A phenylalanine ring sits on a loop at the edge of this protein's sheet, large, greasy and within reach of a partner. How should a binder treat it, when acids and a backbone-lined loop lie close by? The target is ThiS, a bacterial sulfur carrier protein that delivers sulfur for making the thiazole part of thiamin.

Target sequence: MRVKINGKQEEVQETTLLDLLKAKKIEPRMVTVELNAKMVDRSSLDQTRIQEGDEIEFLFFMGGGSGTELF

The binder is an 80-residue bundle of helices, and this first version is the opening template.

Starting binder: GIEDIFEELLKKYSGPAGAQLMKVYIKMLKYKRKGLSIKQILENLKIMAEHQKEANKDMPEVVKMADDLIRMLDEELKKQ

Computed backbone of the complex, before any changes:
Amino acid sequence: MRVKINGKQEEVQETTLLDLLKAKKIEPRMVTVELNAKMVDRSSLDQTRIQEGDEIEFLFFMGGGSGTELF
Amino acid sequence: GIEDIFEELLKKYSGPAGAQLMKVYIKMLKYKRKGLSIKQILENLKIMAEHQKEANKDMPEVVKMADDLIRMLDEELKKQ
Repeated sequence: MRVKINGKQEEVQETTLLDLLKAKKIEPRMVTVELNAKMVDRSSLDQTRIQEGDEIEFLFFMGGGSGTELF
Repeated sequence: GIEDIFEELLKKYSGPAGAQLMKVYIKMLKYKRKGLSIKQILENLKIMAEHQKEANKDMPEVVKMADDLIRMLDEELKKQ
């Protein structure tokens, strides 16, 4: 299915936000996920399904580890 | 209202805490531009602040800012 991730169109096969993070090797604790202008609680990532045309943003926070900041 | 929250907190916090607070404020402005309801904006910002607190648990001033922000967002949510 085709989705927009951080402004870029991508083809993804994953059906949940958690599986998408796993495929991209992103630690869930180091990111906040926004789906169609709705912030997704970290406990809901495995239950939140992705649909054709969804807009997804990853927001990374600086913590005690390394990471890439996204806005 | 919601803008009063940021007017107060942006005067109170600087440095890393202020930088994290500014990110939440910018998101609030983007949500307003997209036409989200005040309730939706408050709910989104609360989740963002909770995640900021967890990610920065080793930085006391960021944790303090996040706690203040969450409390004020919750108070505003009760009015909705």

The ring is target Phe61. Around it lie target Met39, Leu59 and Phe71, the acids Glu34, Asp41 and Glu69, and the base Arg42. The binder meets them with helices 2 and 3. Nothing here has been made or tested in a laboratory: the structures and the binding effects alike are computed predictions.

## Variant 1: lysine 34 to arginine

Is the lysine 34 to arginine variant, on helix 2 of the binder, predicted to bind ThiS more strongly than the template?

Result: No, it is predicted to be comparable, and the template stays as it is. Lys34 only grazes target Ala37. Arg34 rests against Ala37 and forms a salt bridge with target Glu55. Both side chains are positive, so the replacement keeps the charge; the extra contact seems to bring little, perhaps because it lies at the rim.

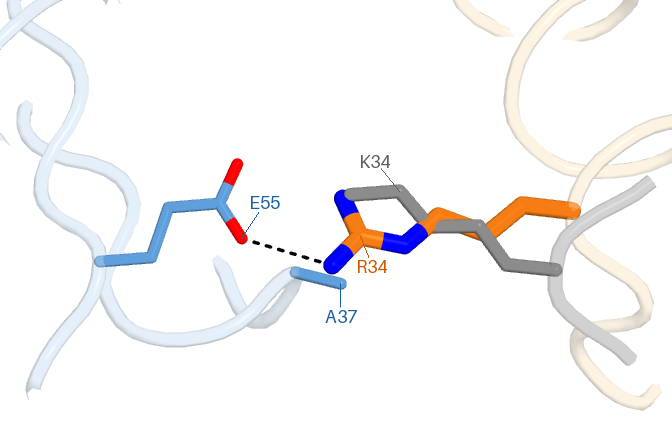
Close-up of lysine 34 to arginine, with the old side chain in gray, the new one in orange, and target Ala37 and Glu55 in blue. Only one of the repeated predictions is pictured each time, with dashes for its possible hydrogen bonds; only those that persist from model to model count as bonds in the text.

## Variant 2: methionine 48 to leucine

In which direction does methionine 48 to leucine, on binder helix 3, push predicted binding?

Result: Upward; the variant is predicted to bind better, and Leu48 joins the template. Met48 lies against target Met39 and Phe61. Leu48 keeps Met39 and touches Phe71 in place of Phe61. Both side chains are hydrophobic, so the character of the contact is preserved. The contacts show an exchange of partners rather than a clear gain, and don't fully explain the improvement.

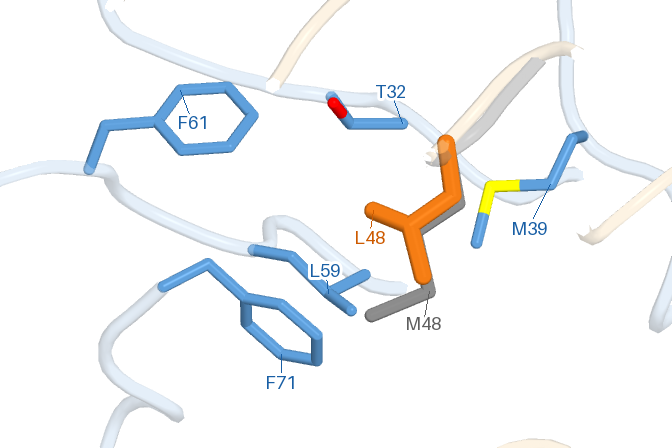
Close-up of methionine 48 to leucine, with target Thr32, Met39, Leu59, Phe61 and Phe71.

## Variant 3: lysine 23 to aspartate

Suppose we are working through a panel of designs: does lysine 23 to aspartate, on helix 2, make the binder stick better to the target?

Result: No, it is predicted to make binding worse, and the template keeps Lys23. The lysine's long chain lies along target Phe71. Asp23 merely brushes target Thr68, Leu70 and Phe71, and binder Leu48 loses its own contact with Phe71. A likely reason is that the shorter, negatively charged side chain cannot cover the ring as lysine does.

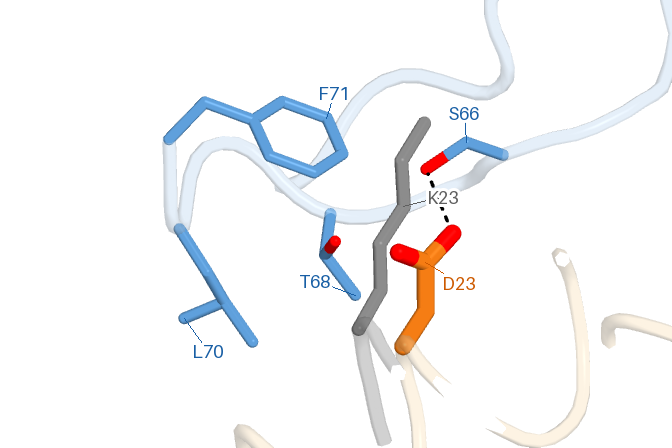
Close-up of lysine 23 to aspartate, with target Ser66, Thr68, Leu70 and Phe71.

## Variant 4: lysine 57 to glutamate

For the lysine 57 to glutamate variant, in a loop of the binder, what is the direction of any predicted change?

Result: Upward: binding is predicted to improve, and Glu57 is carried forward beside Leu48. Yet neither Lys57 nor Glu57 holds a lasting contact with the target. The replacement reverses a charge, which can act over some distance, but the contacts don't explain this result.

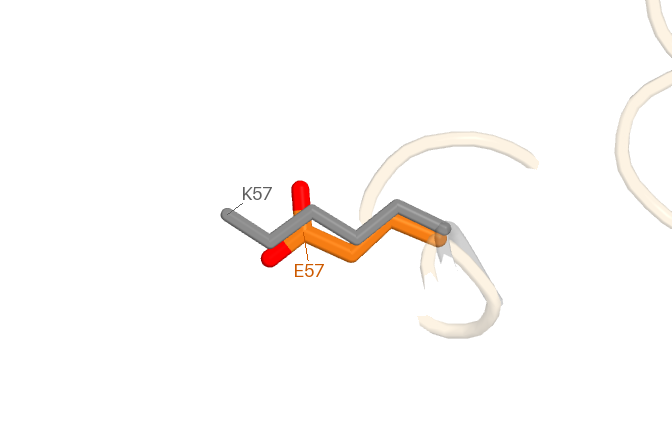
Close-up of lysine 57 to glutamate; no target residue is close enough to be drawn.

## Variant 5: glutamine 20 to asparagine

Is the glutamine 20 to asparagine variant, on helix 2, expected to bind more strongly?

Result: No, it is predicted to bind more weakly, so Gln20 stays. Gln20 has no settled contact with the target, and Asn20 just grazes target Thr68. The larger changes are elsewhere: binder Leu48 gains target Leu70 but leaves Phe61, and binder Gln52 leaves Phe61 too. The weaker hold on that ring may account for the loss, though how so small a replacement causes it is unclear.

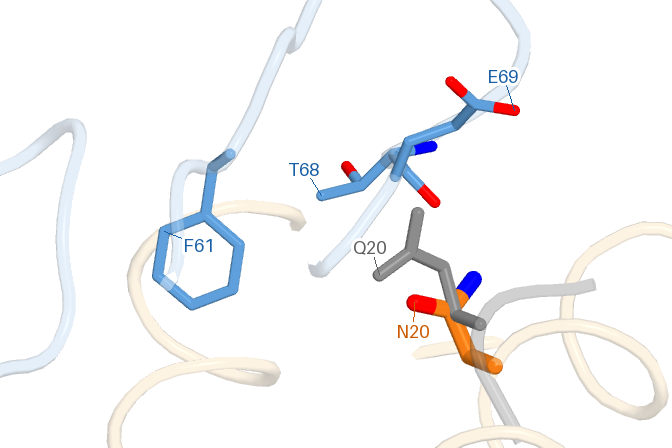
Close-up of glutamine 20 to asparagine, with target Phe61, Thr68 and Glu69.

## Variant 6: lysine 27 to alanine

Which way does lysine 27 to alanine, in the middle of helix 2, push predicted binding?

Result: Downward, and by a large margin; Lys27 stays in the template. It forms salt bridges with target Glu34 and Glu57 and lies against target Leu59. Ala27 reaches none of them. Binder Lys30 picks up a salt bridge with Glu34, but that apparently doesn't compensate. Alanine has neither the charge nor the length for this acidic patch, which probably explains the drop.

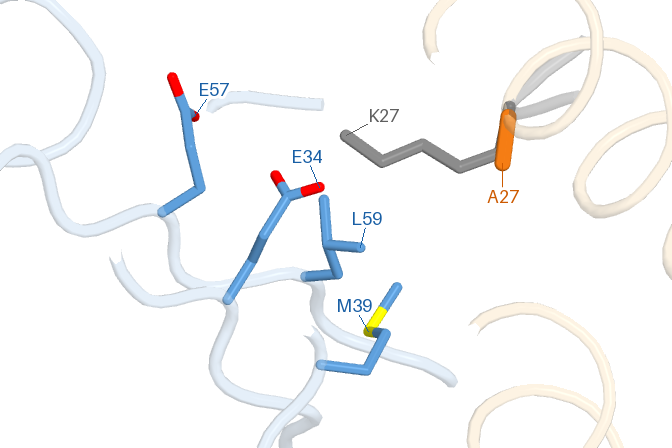
Close-up of lysine 27 to alanine, with target Glu34, Met39, Glu57 and Leu59.

## Variant 7: lysine 34 to arginine, again

The template now carries Leu48 and Glu57. Does lysine 34 to arginine make this newer binder stick better?

Result: No, predicted binding stays roughly where it was, and Lys34 remains. Lys34 now has no lasting contact, while Arg34 again meets target Ala37 and pairs with target Glu55. As before, a new salt bridge doesn't bring a predicted gain, which suggests that this spot matters little.

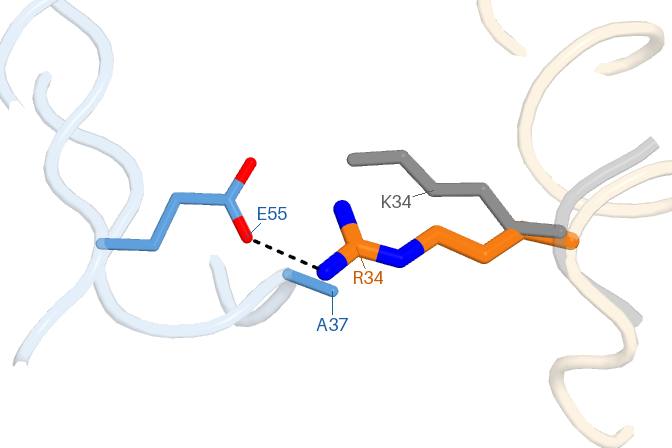
Close-up of lysine 34 to arginine in the newer template, with target Ala37 and Glu55.

## Variant 8: leucine 48 to isoleucine

For the leucine 48 to isoleucine variant, on helix 3, in which direction is binding predicted to change?

Result: Downward, and far so; Leu48 is kept. Leu48 rests on target Met39 and Phe61. With Ile48 the model finds no placement it can trust, so there are no new contacts to compare. The two side chains match in size and greasiness and differ in where they branch, so shape is the likeliest culprit.

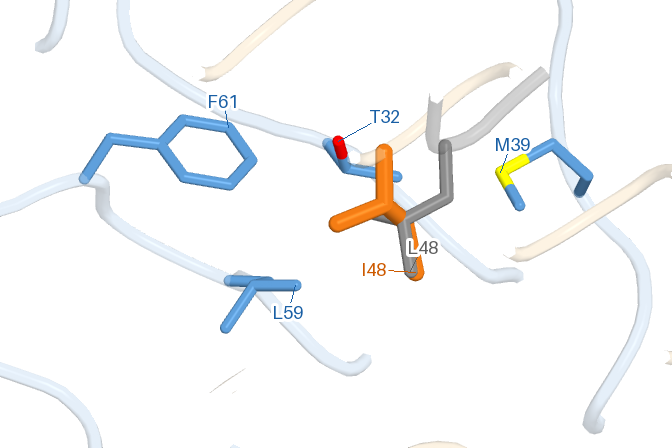
Close-up of leucine 48 to isoleucine, with target Thr32, Met39, Leu59 and Phe61.

## Variant 9: asparagine 44 to aspartate

Is the asparagine 44 to aspartate variant, on helix 3, predicted to bind more strongly?

Result: No, it is predicted to bind far more weakly, and Asn44 stays. The Asn44 side chain hydrogen-bonds to the backbone of target Ala37 and Met39 and touches Lys38 and Met39. Asp44 leaves the model without a dependable pose. The replacement swaps a neutral amide for a negative charge, which probably spoils the match to that backbone.

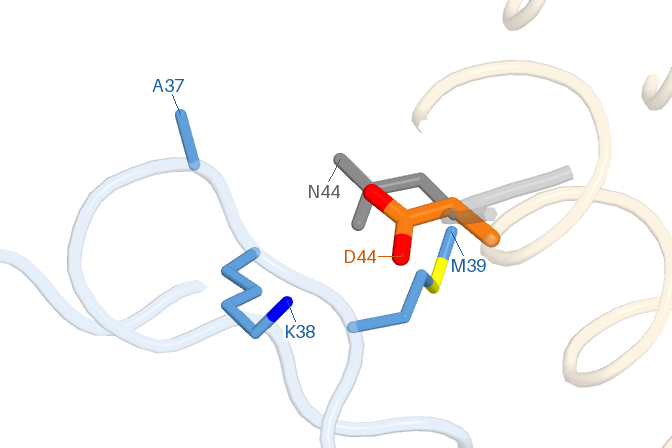
Close-up of asparagine 44 to aspartate, with target Ala37, Lys38 and Met39.

## Variant 10: asparagine 44 to histidine

What if the same position takes a ring: which way does asparagine 44 to histidine push binding?

Result: Downward again, with a large predicted loss; Asn44 remains. Once more the model commits to no reliable pose, so the fate of the contacts with target Ala37, Lys38 and Met39 is unknown. Histidine is polar too, so polarity alone seems insufficient; its larger ring may not fit where the amide does.

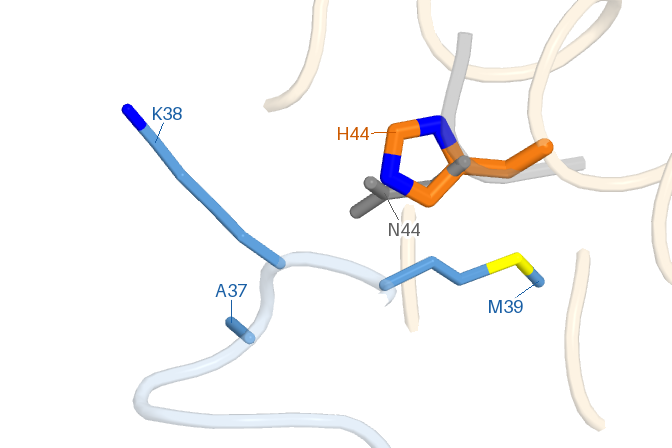
Close-up of asparagine 44 to histidine, with target Ala37, Lys38 and Met39.

## Variant 11: histidine 51 to aspartate

Would histidine 51 to aspartate, on helix 3 and near target Arg42, make the binder hold on better?

Result: No, binding is predicted to get worse, and His51 stays. His51 hydrogen-bonds to target Thr32 and to the backbone of Arg42, and lies against Thr32, Asp41, Arg42 and Phe61. Asp51 keeps the Thr32 bond and the Phe61 contact and adds a salt bridge with Arg42, but loses the rest. Presumably the smaller side chain gives up more surface than the new charge pair repays.

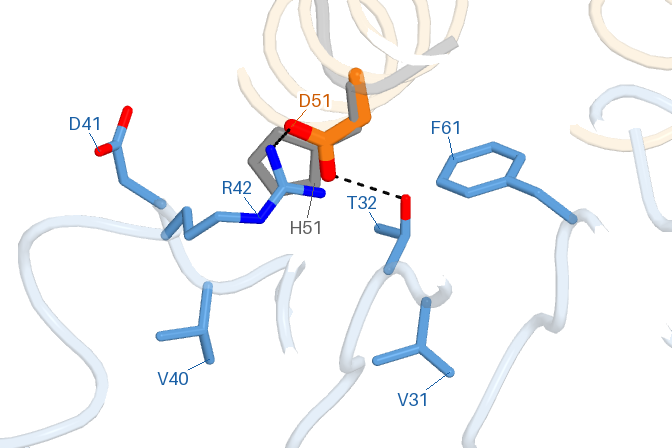
Close-up of histidine 51 to aspartate, with target Val31, Thr32, Val40, Asp41, Arg42 and Phe61.

## Variant 12: alanine 55 to methionine

For the alanine 55 to methionine variant, on helix 3 facing target Phe61, which way does predicted binding move?

Result: Downward: binding is predicted to weaken, and Ala55 is kept. Met55 holds Phe61 and adds target Met30. Meanwhile binder Asn44 loses Lys38, Leu48 loses Phe61 and His51 loses Asp41. The longer side chain probably crowds its neighbors out of place.

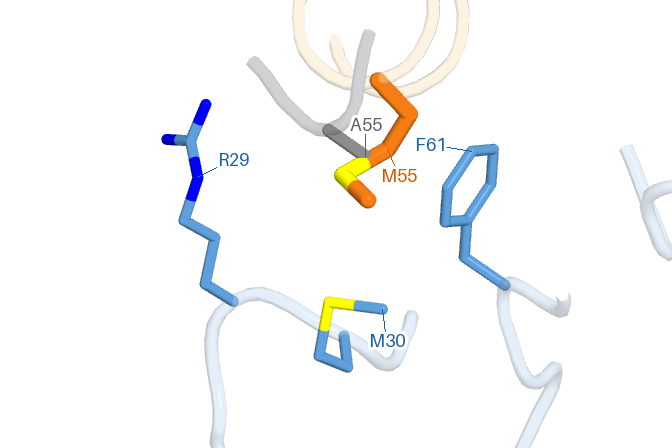
Close-up of alanine 55 to methionine, with target Arg29, Met30 and Phe61.

## Variant 13: asparagine 44 to tryptophan

Is the asparagine 44 to tryptophan variant predicted to bind more strongly, given so much added surface?

Result: No, it is predicted to bind far more weakly, and Asn44 stays. Trp44 does lie over target Ala37, Lys38 and Met39, but the hydrogen bonds to the backbone of Ala37 and Met39 are gone. Binder His51 also loses Asp41 and its bond to the Arg42 backbone. It seems that added aromatic surface cannot replace those hydrogen bonds.

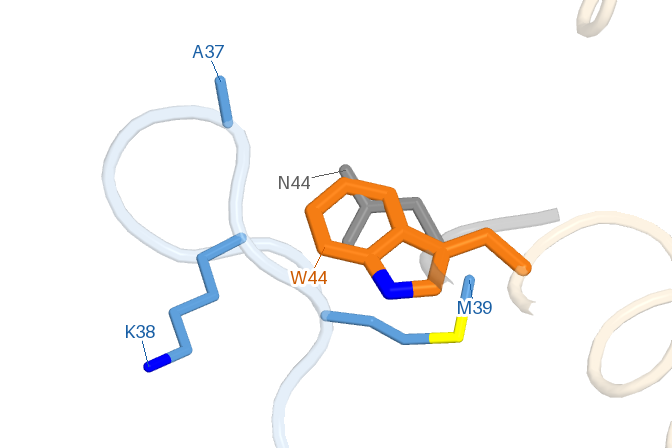
Close-up of asparagine 44 to tryptophan, with target Ala37, Lys38 and Met39.

## Variant 14: asparagine 56 to phenylalanine

In which direction does asparagine 56 to phenylalanine, near the end of helix 3, push binding?

Result: Upward; binding is predicted to improve, and Phe56 joins Leu48 and Glu57 in the template. Asn56 has no settled contact with the target. Phe56 lies against target Phe61 and Met62. A polar side chain gives way to an aromatic one beside greasy neighbors, which plausibly accounts for the gain.

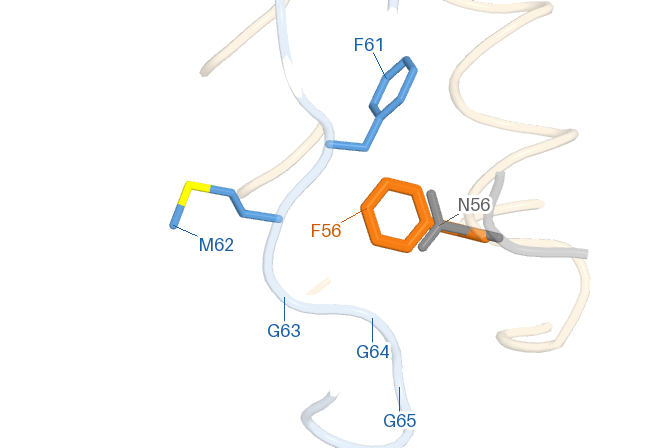
Close-up of asparagine 56 to phenylalanine, with target Phe61, Met62, Gly63, Gly64 and Gly65.

## Variant 15: lysine 27 to asparagine

Back to helix 2: does lysine 27 to asparagine, polar but uncharged, help the binder stick?

Result: No, it is predicted to make binding worse, and Lys27 stays. In this template Lys27 pairs with target Glu34 and lies on Met39 and Leu59. Asn27 only skims Glu34, Leu59 and Leu70. Binder Lys30 again bridges to Glu34, without rescuing the design. Lost charge and lost length both fit the result.

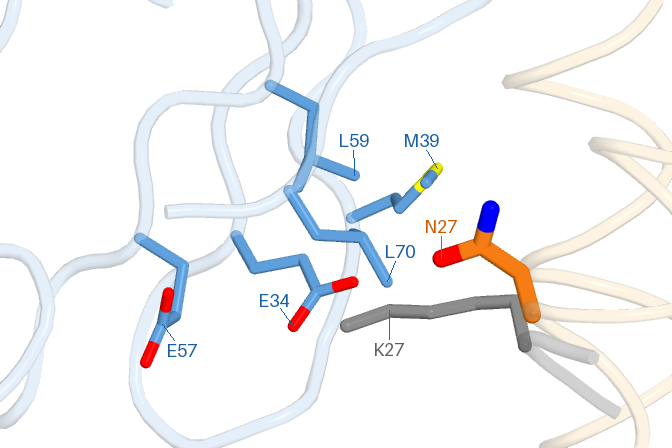
Close-up of lysine 27 to asparagine, with target Glu34, Met39, Glu57, Leu59 and Leu70.

## Variant 16: alanine 66 to phenylalanine

For alanine 66 to phenylalanine, on helix 4 and away from the target, what change in binding is predicted?

Result: Downward, by a large margin; Ala66 is kept. Neither side chain has a lasting contact with ThiS. Still, binder Leu48, His51 and Phe56 all lose target Phe61, while binder Glu54 gains a salt bridge with target Arg29. The bulky ring may disturb the binder's own packing, though the contacts show only the consequences.

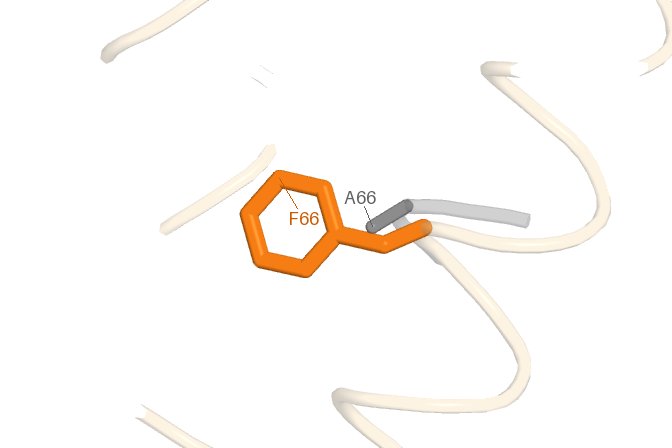
Close-up of alanine 66 to phenylalanine; no target residue is close enough to be drawn.

## Variant 17: glutamate 54 to leucine

Is the glutamate 54 to leucine variant, on helix 3, predicted to bind more strongly?

Result: No, it is predicted to bind more weakly, and Glu54 stays. Glu54 forms a salt bridge with target Arg42, and its backbone hydrogen-bonds to Arg29. Leu54 has only a glancing touch on Arg42, and binder Leu48 loses Phe61. A neutral side chain cannot pair with arginine's charge, a likely part of the loss.

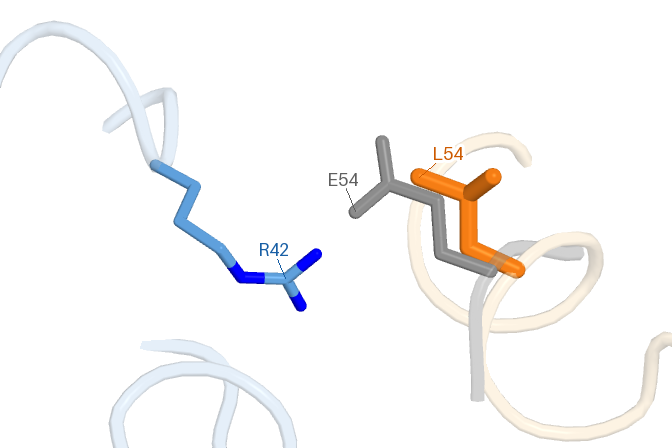
Close-up of glutamate 54 to leucine, with target Arg42.

## Variant 18: lysine 27 to tyrosine

Now a large ring at the same helix 2 position: which way does lysine 27 to tyrosine push binding?

Result: Downward; binding is predicted to worsen, and Lys27 remains. Tyr27 keeps the contacts with target Met39 and Leu59 but loses the salt bridge with Glu34, which binder Lys30 takes up instead. Since the greasy contacts survive, the missing positive charge at position 27 is the likelier cause.

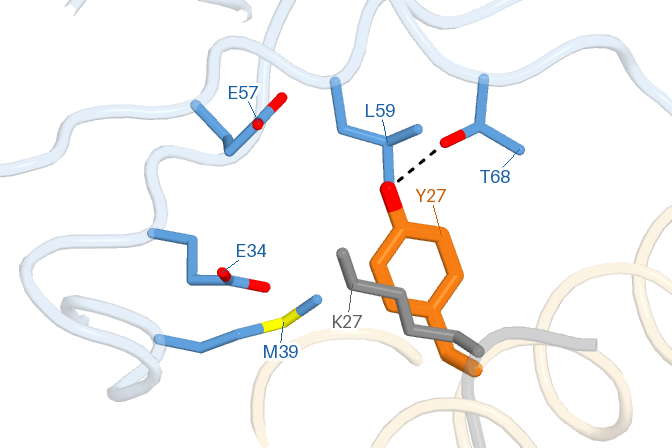
Close-up of lysine 27 to tyrosine, with target Glu34, Met39, Glu57, Leu59 and Thr68.

## Variant 19: glutamine 52 to methionine

And does glutamine 52 to methionine, on helix 3 over target Phe61, make the binder stick better?

Result: Yes, it is predicted to improve binding, and Met52 enters the template. Gln52 touches Phe61 alone; Met52 touches both Phe61 and Phe71. A hydrophobic side chain suits two aromatic rings better than a polar one, which probably explains the gain.

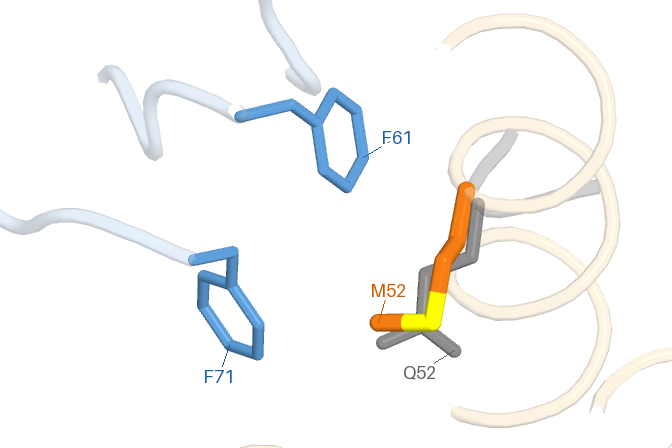
Close-up of glutamine 52 to methionine, with target Phe61 and Phe71.

## What this target wants

The overall best design is this last template, carrying Leu48, Met52, Phe56 and Glu57. It is predicted to bind far better than the starting binder.

Final binder: GIEDIFEELLKKYSGPAGAQLMKVYIKMLKYKRKGLSIKQILENLKILAEHMKEAFEDMPEVVKMADDLIRMLDEELKKQ

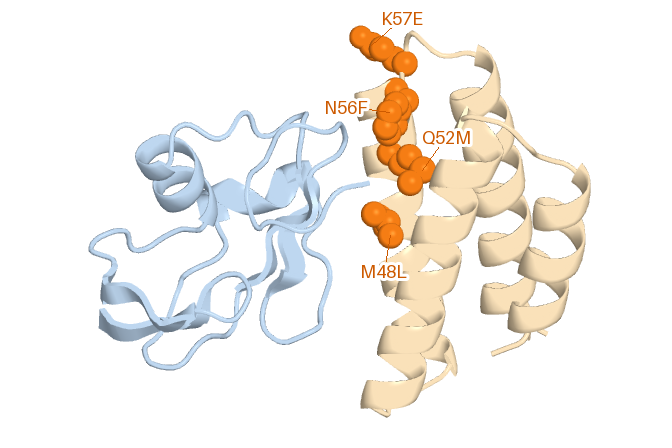
The whole final complex, with the target in pale blue, the binder in pale orange, and the side chains that differ from the start as orange spheres.

So what do the predictions favor? Around target Phe61 and Phe71, they favor hydrophobic side chains on helix 3: leucine at 48, methionine at 52 and phenylalanine at 56. Shape counts as well, since isoleucine at 48 fares far worse, and so does space, since methionine at 55 does worse than alanine.

Facing target Glu34, position 27 wants a long, positive side chain; alanine, asparagine and tyrosine all lose ground. Lysine also beats aspartate at 23, beside Phe71. Position 44 wants asparagine, whose side chain bonds to the backbone of target Ala37 and Met39; aspartate, histidine and tryptophan all fall far behind. Near target Arg42, histidine at 51 and glutamate at 54 are each preferred to the one alternative tried.

Some lessons stay open. Glu57 pairs with target Arg29 in the final model, but showed no such contact when it was introduced, so the source of its benefit is unsettled. Arginine at 34 gains a salt bridge and no predicted advantage, twice. What to avoid, then? Losing the charge at 27, replacing the amide at 44, and putting bulk at 55 or 66, where the hold on Phe61 appears to suffer even when the replacement itself never touches the target.